How does an antibody grip a surface that mixes greasy side chains, charged groups and exposed loop backbone? This site on a STAS domain-containing protein from Paracoccus has all three, and any polar group buried there gives up water and needs a new partner. All structures and binding outcomes here come from computational prediction, and none has been measured in an experiment.

The target sequence: MHALPLPETFDRKAVSAFARTLLDHRGADAVLDASGVARMGTLAVELLIAARKQWQADGKTLSIRDASDPFLTTIQAVGASVQLLQTGGPA

The starting antibody Fv: VH: QVQLVQSGAEVKKPGASVKVSCKGSGYSLLFSFIHWVRQAPGQRLEWIGEINSAIGKGKYNQKFKGRVTLTVDISASTAYMELSSLRSEDTAVYYCARPGPPGGKGGIIWGQGTLVTVSS VL: DVVMTQSPLSLPVTPGEPASISCRSSQSVLDSFGKNYLNWYLQKPGQSPQLLIYGASNRASGVPDRFSGSGSGTDFTLKISRVEAEDVGVYYCMQSLQLPYTFGQGTKVEIK

Predicted complex (target, then binder):
């Protein structure tokens, strides 16, 4: 029951709002639910990269579940993957 | 203080509908999953469904076969569960629940419950 | 649906003594990253459920260390090292790997 759903339209305004939610959840393991993402831009990818780096530095796990096709298409277009946006490697 | 406060008890006849509200305070409902769980007298807890507040879409236990609709109104900080075509076996206490605020290391906030009684 | 089976269903205890509750799932609740989607809840008389343990073994915030969870895959155990009067109520295991999320039958812990 502890997943954080990503915005449907992950635009500049939503990036700002979601960044605040991420800051509120620092210090604990987190699961990001990407099933609802319909549109996202490069700012959203940059936020997720920054979040992974921050969770790694905090010594906590960050994982992504249920990635939508738009989410996958966008991150692949900029040379990223779900694995690269998560802390650590495969278990 | 962070709370979920539910609407009051309801008495309904078979075939009617009920809409239970779940008002959050002290912590935004945005970017969360809000869950609904019920408990019939003397029975186990039963998961009804969840609504993704980020996209406004619900996922439902198929046992309810489309009789349940979950919605959220972020500006009113309120989630709703509507259950239609009520039957006597729907008599239960209905709970809403959501993840807790910052520092909530696995914490869950539960509403106080809403008794729905279905009787002829 | 994943069926969750608890044992025992009734557990009378003397204060200060340990208690142990078993939960078995009909399918593994371990995901591909090695995480178990198994929670334990306590419902005290007249109250809403409260989370005790998540991820099979992690205590929720504010839960005393006399509560511990263990197990993986399909077999899980909740232990109370020294039962106190405030621990009475019904304990439920719950899986959250597959929809619908499902609860065990409950184990009623009461002081004898």
């Amino acid at each position: 029951m502890h997943a954080l759903p990503l915005p449907e339209t992950f635009d500049r305004k939503a990036v700002s709002a979601f960044a605040r939610t991420l800051l509120d959840h620092r210090g604990a393991d987190a699961v990001l639910d990407a099933s609802g993402v319909a549109r996202m831009g490069t700012l959203a990818v940059e936020l997720l990269i920054a979040a992974r780096k921050q969770w790694q530095a905090d010594g906590k796990t960050l994982s992504i579940r249920d990635a939508s096709d738009p989410f996958l298409t966008t991150i692949q277009a900029v040379g990223a993957s779900v694995q690269l946006l998560q802390t650590g490697g495969p278990a | 203080q962070v709370q979920l406060v539910q609407s009051g008890a309801e008495v309904k006849k078979p075939g009617a509908s009920v809409k239970v509200s779940c008002k959050g305070s002290g912590y935004s409902l945005l970017f969360s999953f809000i869950h609904w769980v019920r408990q019939a007298p003397g029975q186990r807890l039963e998961w009804i469904g969840e609504i993704n507040s980020a996209i406004g879409k619900g996922k439902y236990n198929q046992k309810f076969k489309g009789r349940v609709t979950l919605t959220v109104d972020i500006s009113a900080s309120t989630a709703y569960m509507e259950l239609s075509s009520l039957r006597s076996e729907d008599t239960a206490v209905y709970y809403c629940a959501r993840p807790g605020p910052p520092g909530g290391k696995g914490g869950i906030i539960w509403g106080q419950g809403t008794l729905v009684t279905v009787s002829s | 649906d994943v069926v969750m089976t608890q044992s025992p269903l009734s557990l009378p205890v003397t204060p200060g003594e340990p208690a142990s509750i078993s939960c078995r799932s009909s399918q593994s609740v371990l995901d591909s990253f090695g995480k178990n989607y198994l929670n334990w809840y306590l419902q005290k008389p007249g109250q809403s459920p409260q989370l005790l343990i998540y991820g099979a073994s992690n205590r929720a915030s504010g839960v005393p260390d006399r509560f511990s969870g263990s197990g993986s895959g399909t077999d899980f155990t909740l232990k109370i090292s020294r039962v106190e009067a405030e621990d009475v109520g019904v304990y439920y295991c719950m899986q959250s790997l597959q929809l619908p999320y499902t609860f065990g039958q409950g184990t009623k812990v009461e002081i004898k």

Numbering runs sequentially along each chain. Antibody residues are marked VH or VL, and all others belong to the target.

## Leucine at VH 31

What happens with leucine in place of VH Phe31, in CDR-H1? Predicted binding is far weaker, and the starting design remains the running best. The phenylalanine rests against the target's Pro7, Ala17, Phe18 and Thr21, whereas the leucine design finds no reliable pose. Hydrophobicity alone seems insufficient for this largely nonpolar patch.

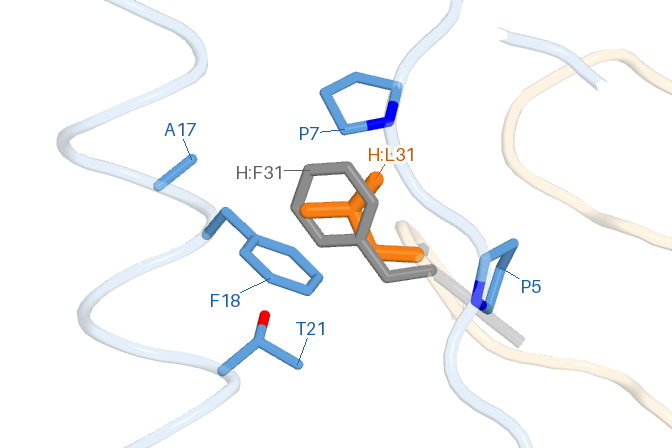
Leucine (orange) in place of VH Phe31 (gray), with target Pro7, Ala17, Phe18 and Thr21 (blue). Throughout, dashed lines are the polar contacts of just the one model drawn; some don't hold up in repeat predictions, and the text doesn't count them.

## VH 27 and VH 52

How about glutamate in place of VH Tyr27, with phenylalanine in place of VH Asn52? Predicted affinity is about the same, and neither swap is kept. VH Tyr27 grazes Asp24 and His25, and VH Asn52, in CDR-H2, lies against Pro5. The new design docks differently, its glutamate forming a salt bridge with Arg26 and its phenylalanine meeting Ala19 and Leu47. Attractive contacts in another pose need not add up to a gain.

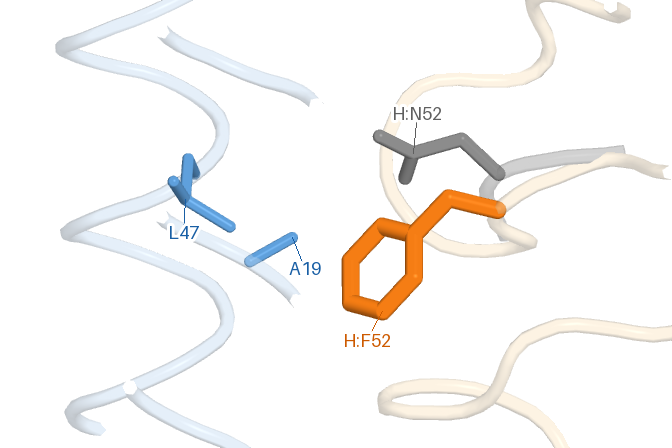
Phenylalanine in place of VH Asn52 near target Ala19 and Leu47, with the old binder laid onto the new pose.

## Isoleucine at VH 31

What does isoleucine in place of VH Phe31 do? This design is expected to be a far weaker binder and is dropped. As with leucine, the packing around Pro7 and Phe18 gives way to an uncertain pose, suggesting that a branched chain cannot stand in for a broad, flat ring.

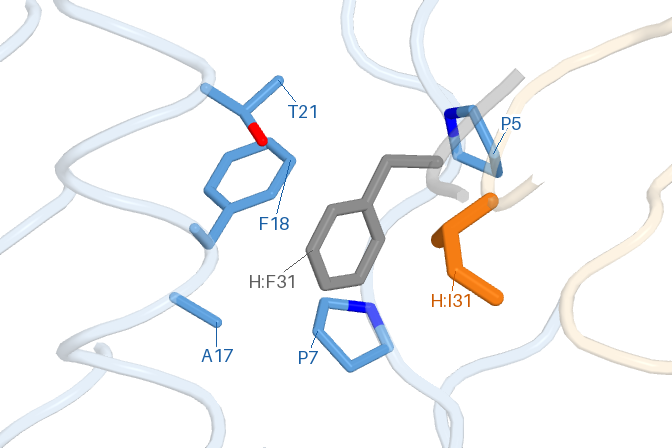
Isoleucine in place of VH Phe31, with target Pro7, Ala17, Phe18 and Thr21.

## Serine at VH 102

What follows from serine in place of VH Pro102, in CDR-H3? Predicted affinity increases, and this becomes the running best. Proline only brushes Asp24. Serine makes a backbone-to-backbone hydrogen bond with it, bonds to the backbone of His25 and Arg26, and leans on His25. Nearby, VH Tyr27 gains packing against His25, and VH Pro99 against His2 and Leu4. Serine offers a backbone NH and a hydroxyl, both absent from proline, which probably suits the exposed backbone where this target helix ends.

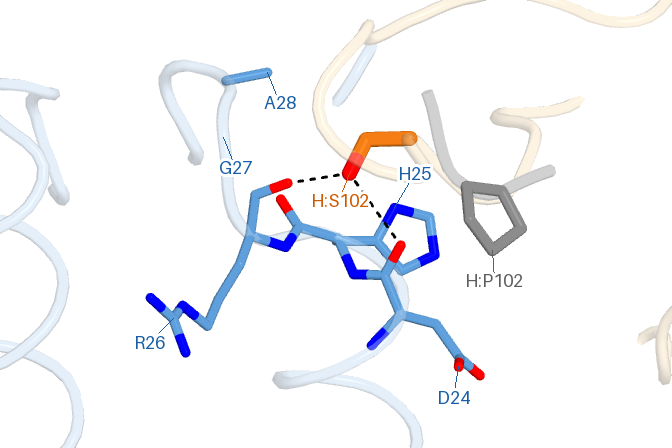
Serine in place of VH Pro102, with target Asp24, His25 and Arg26.

## Proline at VL 32

Does proline in place of VL Ser32, in CDR-L1, change anything? Predicted binding is essentially unchanged, so serine stays. Neither residue keeps a steady contact with the target. The neighboring VL Phe33 loses its packing against Gln86, apparently at little cost.

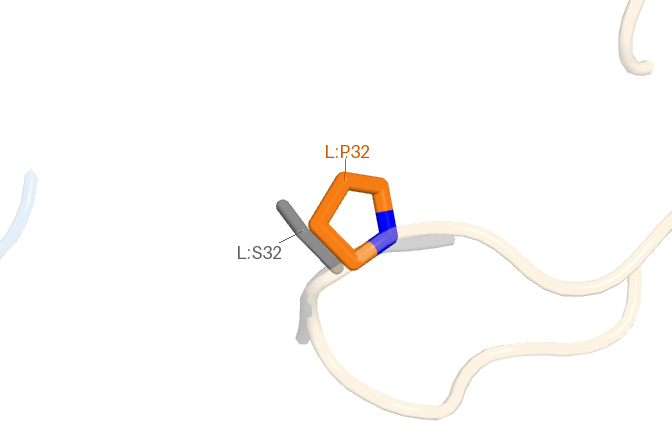
Proline in place of VL Ser32, with no target residue close enough to draw.

## Glutamine at VH 31

How does glutamine in place of VH Phe31 fare? Predicted affinity decreases sharply, and the running best stands. Glutamine merely skims Pro5, Leu6 and Pro7, while VH Tyr27 loses its hydrogen bonds to Asp24 and His25. New salt bridges, from VH Glu50 to Arg65 and VH Lys59 to Asp66, do not compensate. With polar and aliphatic replacements both falling short, the aromatic ring looks important.

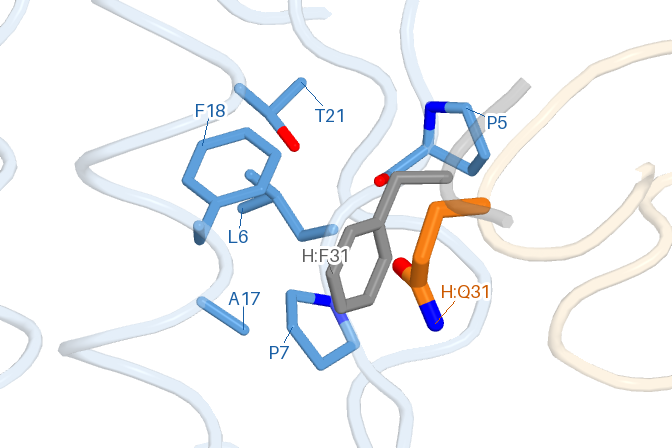
Glutamine in place of VH Phe31, with target Pro5, Leu6, Pro7 and Phe18.

## Tyrosine at VH 55

What about tyrosine in place of VH Ile55, in CDR-H2? Predicted binding is much weaker, and the swap is discarded. Isoleucine fits against Glu8 and Gly36, but with tyrosine no dependable pose emerges. Packing against glycine means approaching the backbone closely, so there may be no room for a long ring.

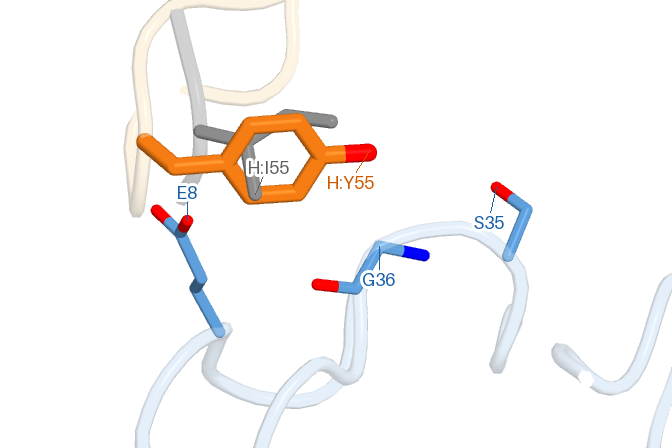
Tyrosine in place of VH Ile55, with target Glu8, Ser35 and Gly36.

## VH 102 and VH 108

Where does proline in place of VH Ser102, with valine in place of VH Ile108, take us? The design is expected to be a much weaker binder, and neither swap stays. Proline sits against Asp24 without serine's hydrogen bonds. Isoleucine packs against Met1 and His2, while valine scarcely reaches Met1. Hydrogen bonds from VH Tyr27 to Asp24 and VL Asn58 to Asp29 also vanish. The earlier serine result makes proline a suspect, but this design cannot separate the two swaps.

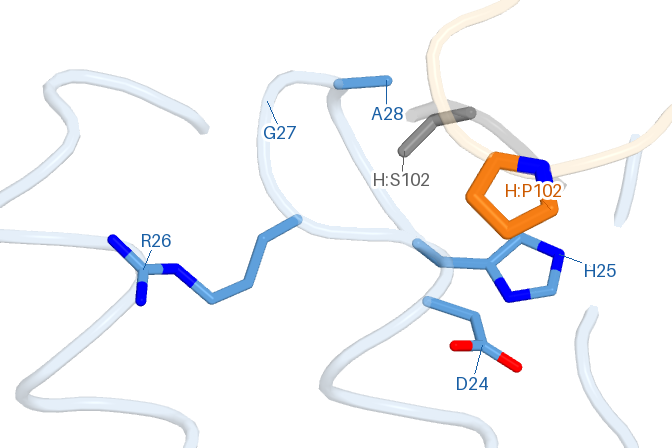
Proline in place of VH Ser102, with target Asp24, His25 and Arg26.

## Glycine at VH 105

What would you expect from glycine in place of VH Lys105, in CDR-H3? Predicted binding is stronger, giving a new running best. Lysine has no lasting contact, and glycine only grazes Gly27 and Ala28, but the adjacent VH Gly106 gains a backbone hydrogen bond to His2. Glycine's flexibility may let the loop settle more comfortably.

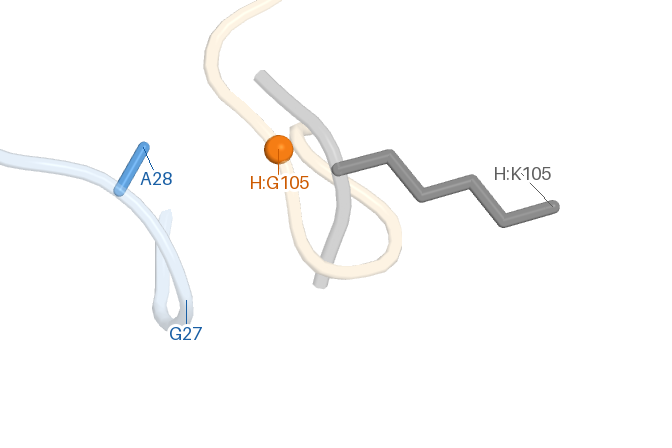
Glycine in place of VH Lys105, with target Gly27 and Ala28.

## Isoleucine at VH 106

And isoleucine in place of VH Gly106? Predicted affinity decreases greatly, so glycine stays. Its backbone hydrogen-bonds to His2, whereas the isoleucine design cannot be placed with confidence. A bulky, branched side chain may crowd the target or prevent the turn this loop needs.

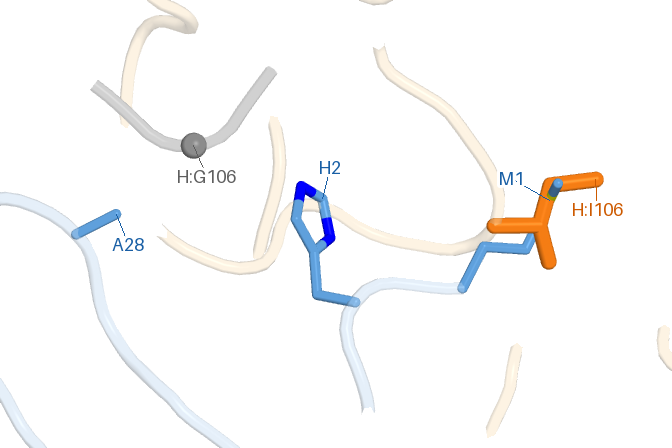
Isoleucine in place of VH Gly106, laid onto the earlier design's pose, with target Met1, His2 and Ala28.

## VH 105 and VH 108

What comes of lysine in place of VH Gly105, together with valine in place of VH Ile108? Predicted binding is weaker, and both are set aside. Lysine brushes Gly27 and Ala28 just as glycine does, while valine reduces the packing against Met1 and Histidine's ring at His2 to a light touch. The cost could lie in lost loop flexibility, looser packing or both.

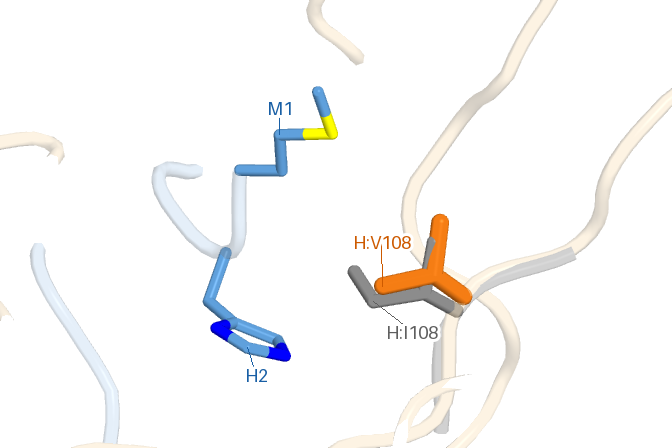
Valine in place of VH Ile108, with target Met1 and His2.

## VH 32 and VL 35

How does threonine in place of VH Ser32 combine with asparagine in place of VL Lys35? Predicted affinity holds roughly level, and the running best is retained. Threonine, like serine, hardly touches Pro5, and the VL swap trades glancing contacts with Asp29 and Thr61 for one with Ser63. VH Gly106 loses its hydrogen bond to His2, so that bond alone may not explain the earlier gain from glycine.

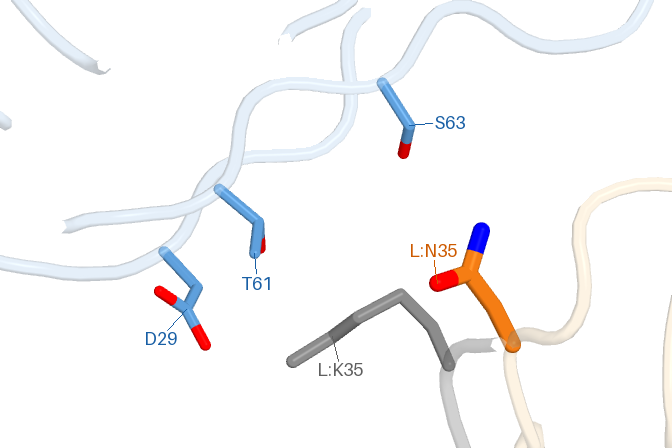
Asparagine in place of VL Lys35, with target Asp29, Thr61 and Ser63.

## Lysine at VL 99

What is the effect of lysine in place of VL Leu99, in CDR-L3? The design is expected to bind about as well, and leucine is kept. Leucine has no consistent contact, while lysine brings its positive charge near Arg65. Like charges repel, but a flexible side chain screened by water may pay little.

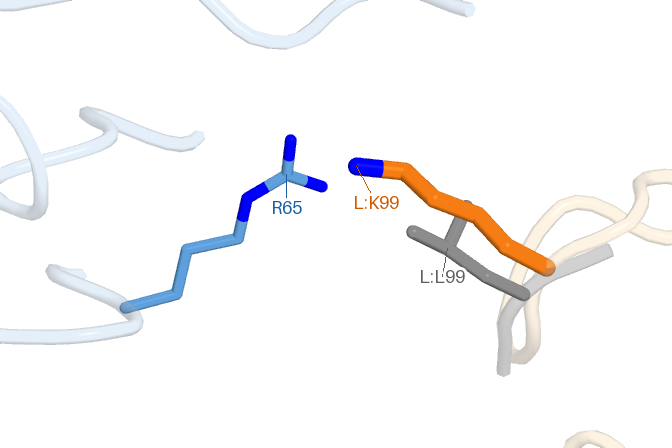
Lysine in place of VL Leu99, with target Arg65.

## VH 32 and VL 96

What if threonine in place of VH Ser32 comes with aspartate in place of VL Ser96? Predicted affinity increases, and both swaps enter the running best. Threonine still only skims Pro5. In CDR-L3, aspartate turns serine's faint contact with Met1 into a hydrogen bond to its backbone. A carboxylate suits the amino end of a chain, making aspartate the likelier contributor, although neither swap is tested alone.

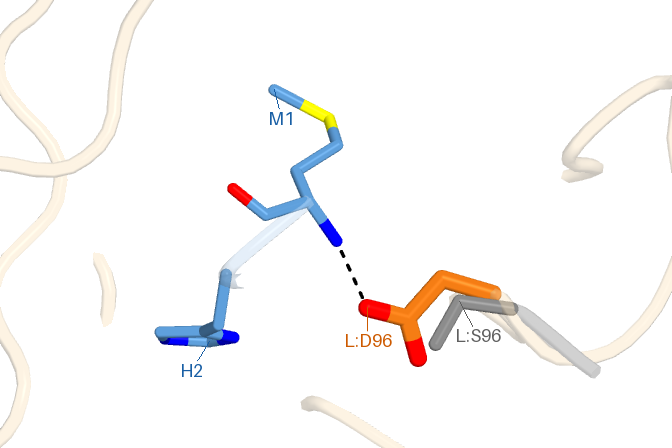
Aspartate in place of VL Ser96, with target Met1 and His2.

## Valine at VH 108

What does valine in place of VH Ile108 do by itself? Predicted binding is about the same, and isoleucine remains. The shorter side chain keeps His2 but lets go of Met1, and VL Tyr54 loses its packing against His2. This tolerance points toward the partner swaps in the two earlier valine designs, though the surrounding sequence has since changed.

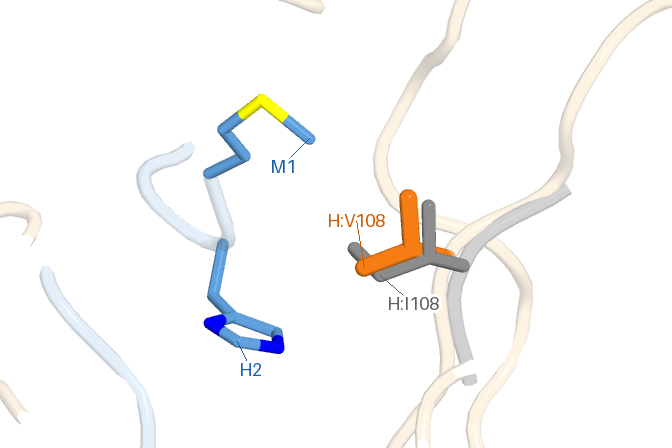
Valine in place of VH Ile108, beside target Met1 and His2.

## VH 33 and VH 104

How about alanine in place of VH Phe33, with serine in place of VH Gly104? Predicted binding is far weaker, and neither is carried forward. The CDR-H1 phenylalanine spans Ala3, Leu4, Pro5 and Asp33, but alanine reaches only Pro5. Serine loses glycine's slight contact with Arg26 and Gly27. VH Ala54 also leaves Pro5 and VH Ile55 leaves Gly36, while new contacts form at Met1 and Arg65. Removing the ring plausibly unsettles the interface, but serine may share the blame.

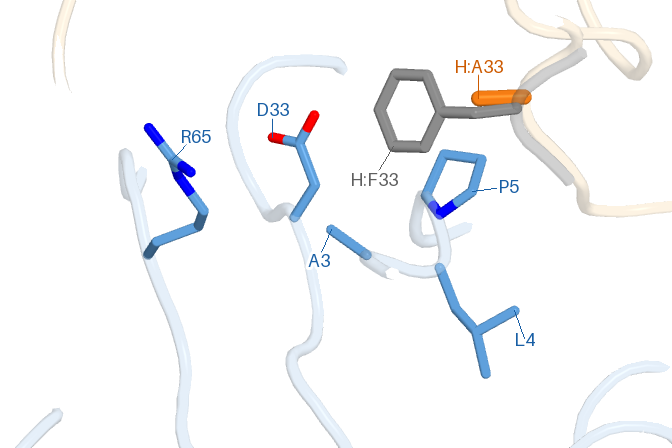
Alanine in place of VH Phe33, with target Ala3, Leu4, Pro5 and Asp33.

## VH 33 and VL 54

What results from tyrosine in place of VH Phe33, with leucine in place of the framework residue VL Tyr54? Predicted affinity decreases steeply, leaving the running best in place. The new tyrosine hydrogen-bonds to Asp33 but gives up Ala3 and Leu4, and leucine keeps His2 but loses Asp29. Contacts appear at Met1, yet VH Ala54 and VH Ile55 again part from Pro5 and Gly36. Either swap could be responsible, and the added hydrogen bond does not rescue the pair.

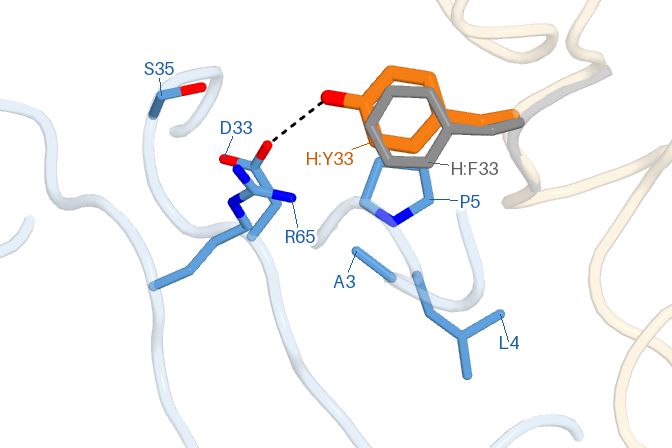
Tyrosine in place of VH Phe33, with target Ala3, Leu4, Pro5 and Asp33.

## What the target asks for

The best design overall carries threonine in place of VH Ser32, serine in place of VH Pro102, glycine in place of VH Lys105 and aspartate in place of VL Ser96. It is expected to be a far stronger binder than the start, and its interface is predicted with confidence.

Its sequence: VH: QVQLVQSGAEVKKPGASVKVSCKGSGYSLLFTFIHWVRQAPGQRLEWIGEINSAIGKGKYNQKFKGRVTLTVDISASTAYMELSSLRSEDTAVYYCARPGPSGGGGGIIWGQGTLVTVSS VL: DVVMTQSPLSLPVTPGEPASISCRSSQSVLDSFGKNYLNWYLQKPGQSPQLLIYGASNRASGVPDRFSGSGSGTDFTLKISRVEAEDVGVYYCMQDLQLPYTFGQGTKVEIK

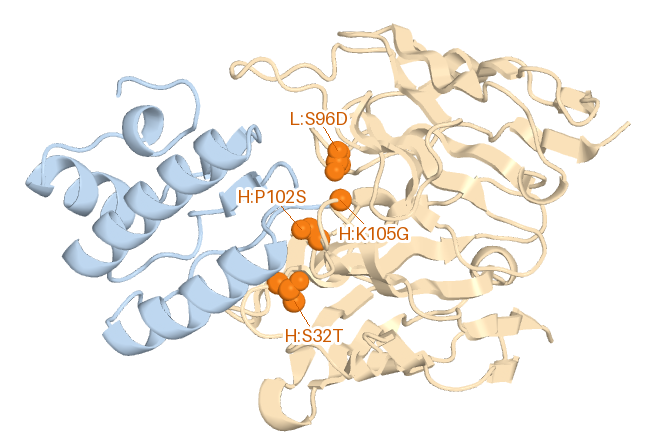
The final complex, with the target pale blue, the binder pale orange and side chains that differ from the start as orange spheres.

The predictions favor a nonpolar core, with phenylalanine at VH 31 against Pro7, Ala17 and Phe18, isoleucine at VH 55 against Glu8 and Gly36, and, judging from paired swaps only, phenylalanine at VH 33 across Ala3 to Pro5. The target's Met1 is surrounded by VH His35, VH Trp110, VL Met94, VL Tyr101 and VH Ile108, where valine is also tolerated.

Around that core, they favor partners for exposed backbone: serine at VH 102 for Asp24 to Arg26, with VH Tyr27 alongside, and probably aspartate at VL 96 for Met1. Glycine is preferred at VH 105 and VH 106. They argue against losing the ring at VH 31, adding bulk at VH 55 or VH 106, restoring proline at VH 102, or trading established packing for a new polar contact.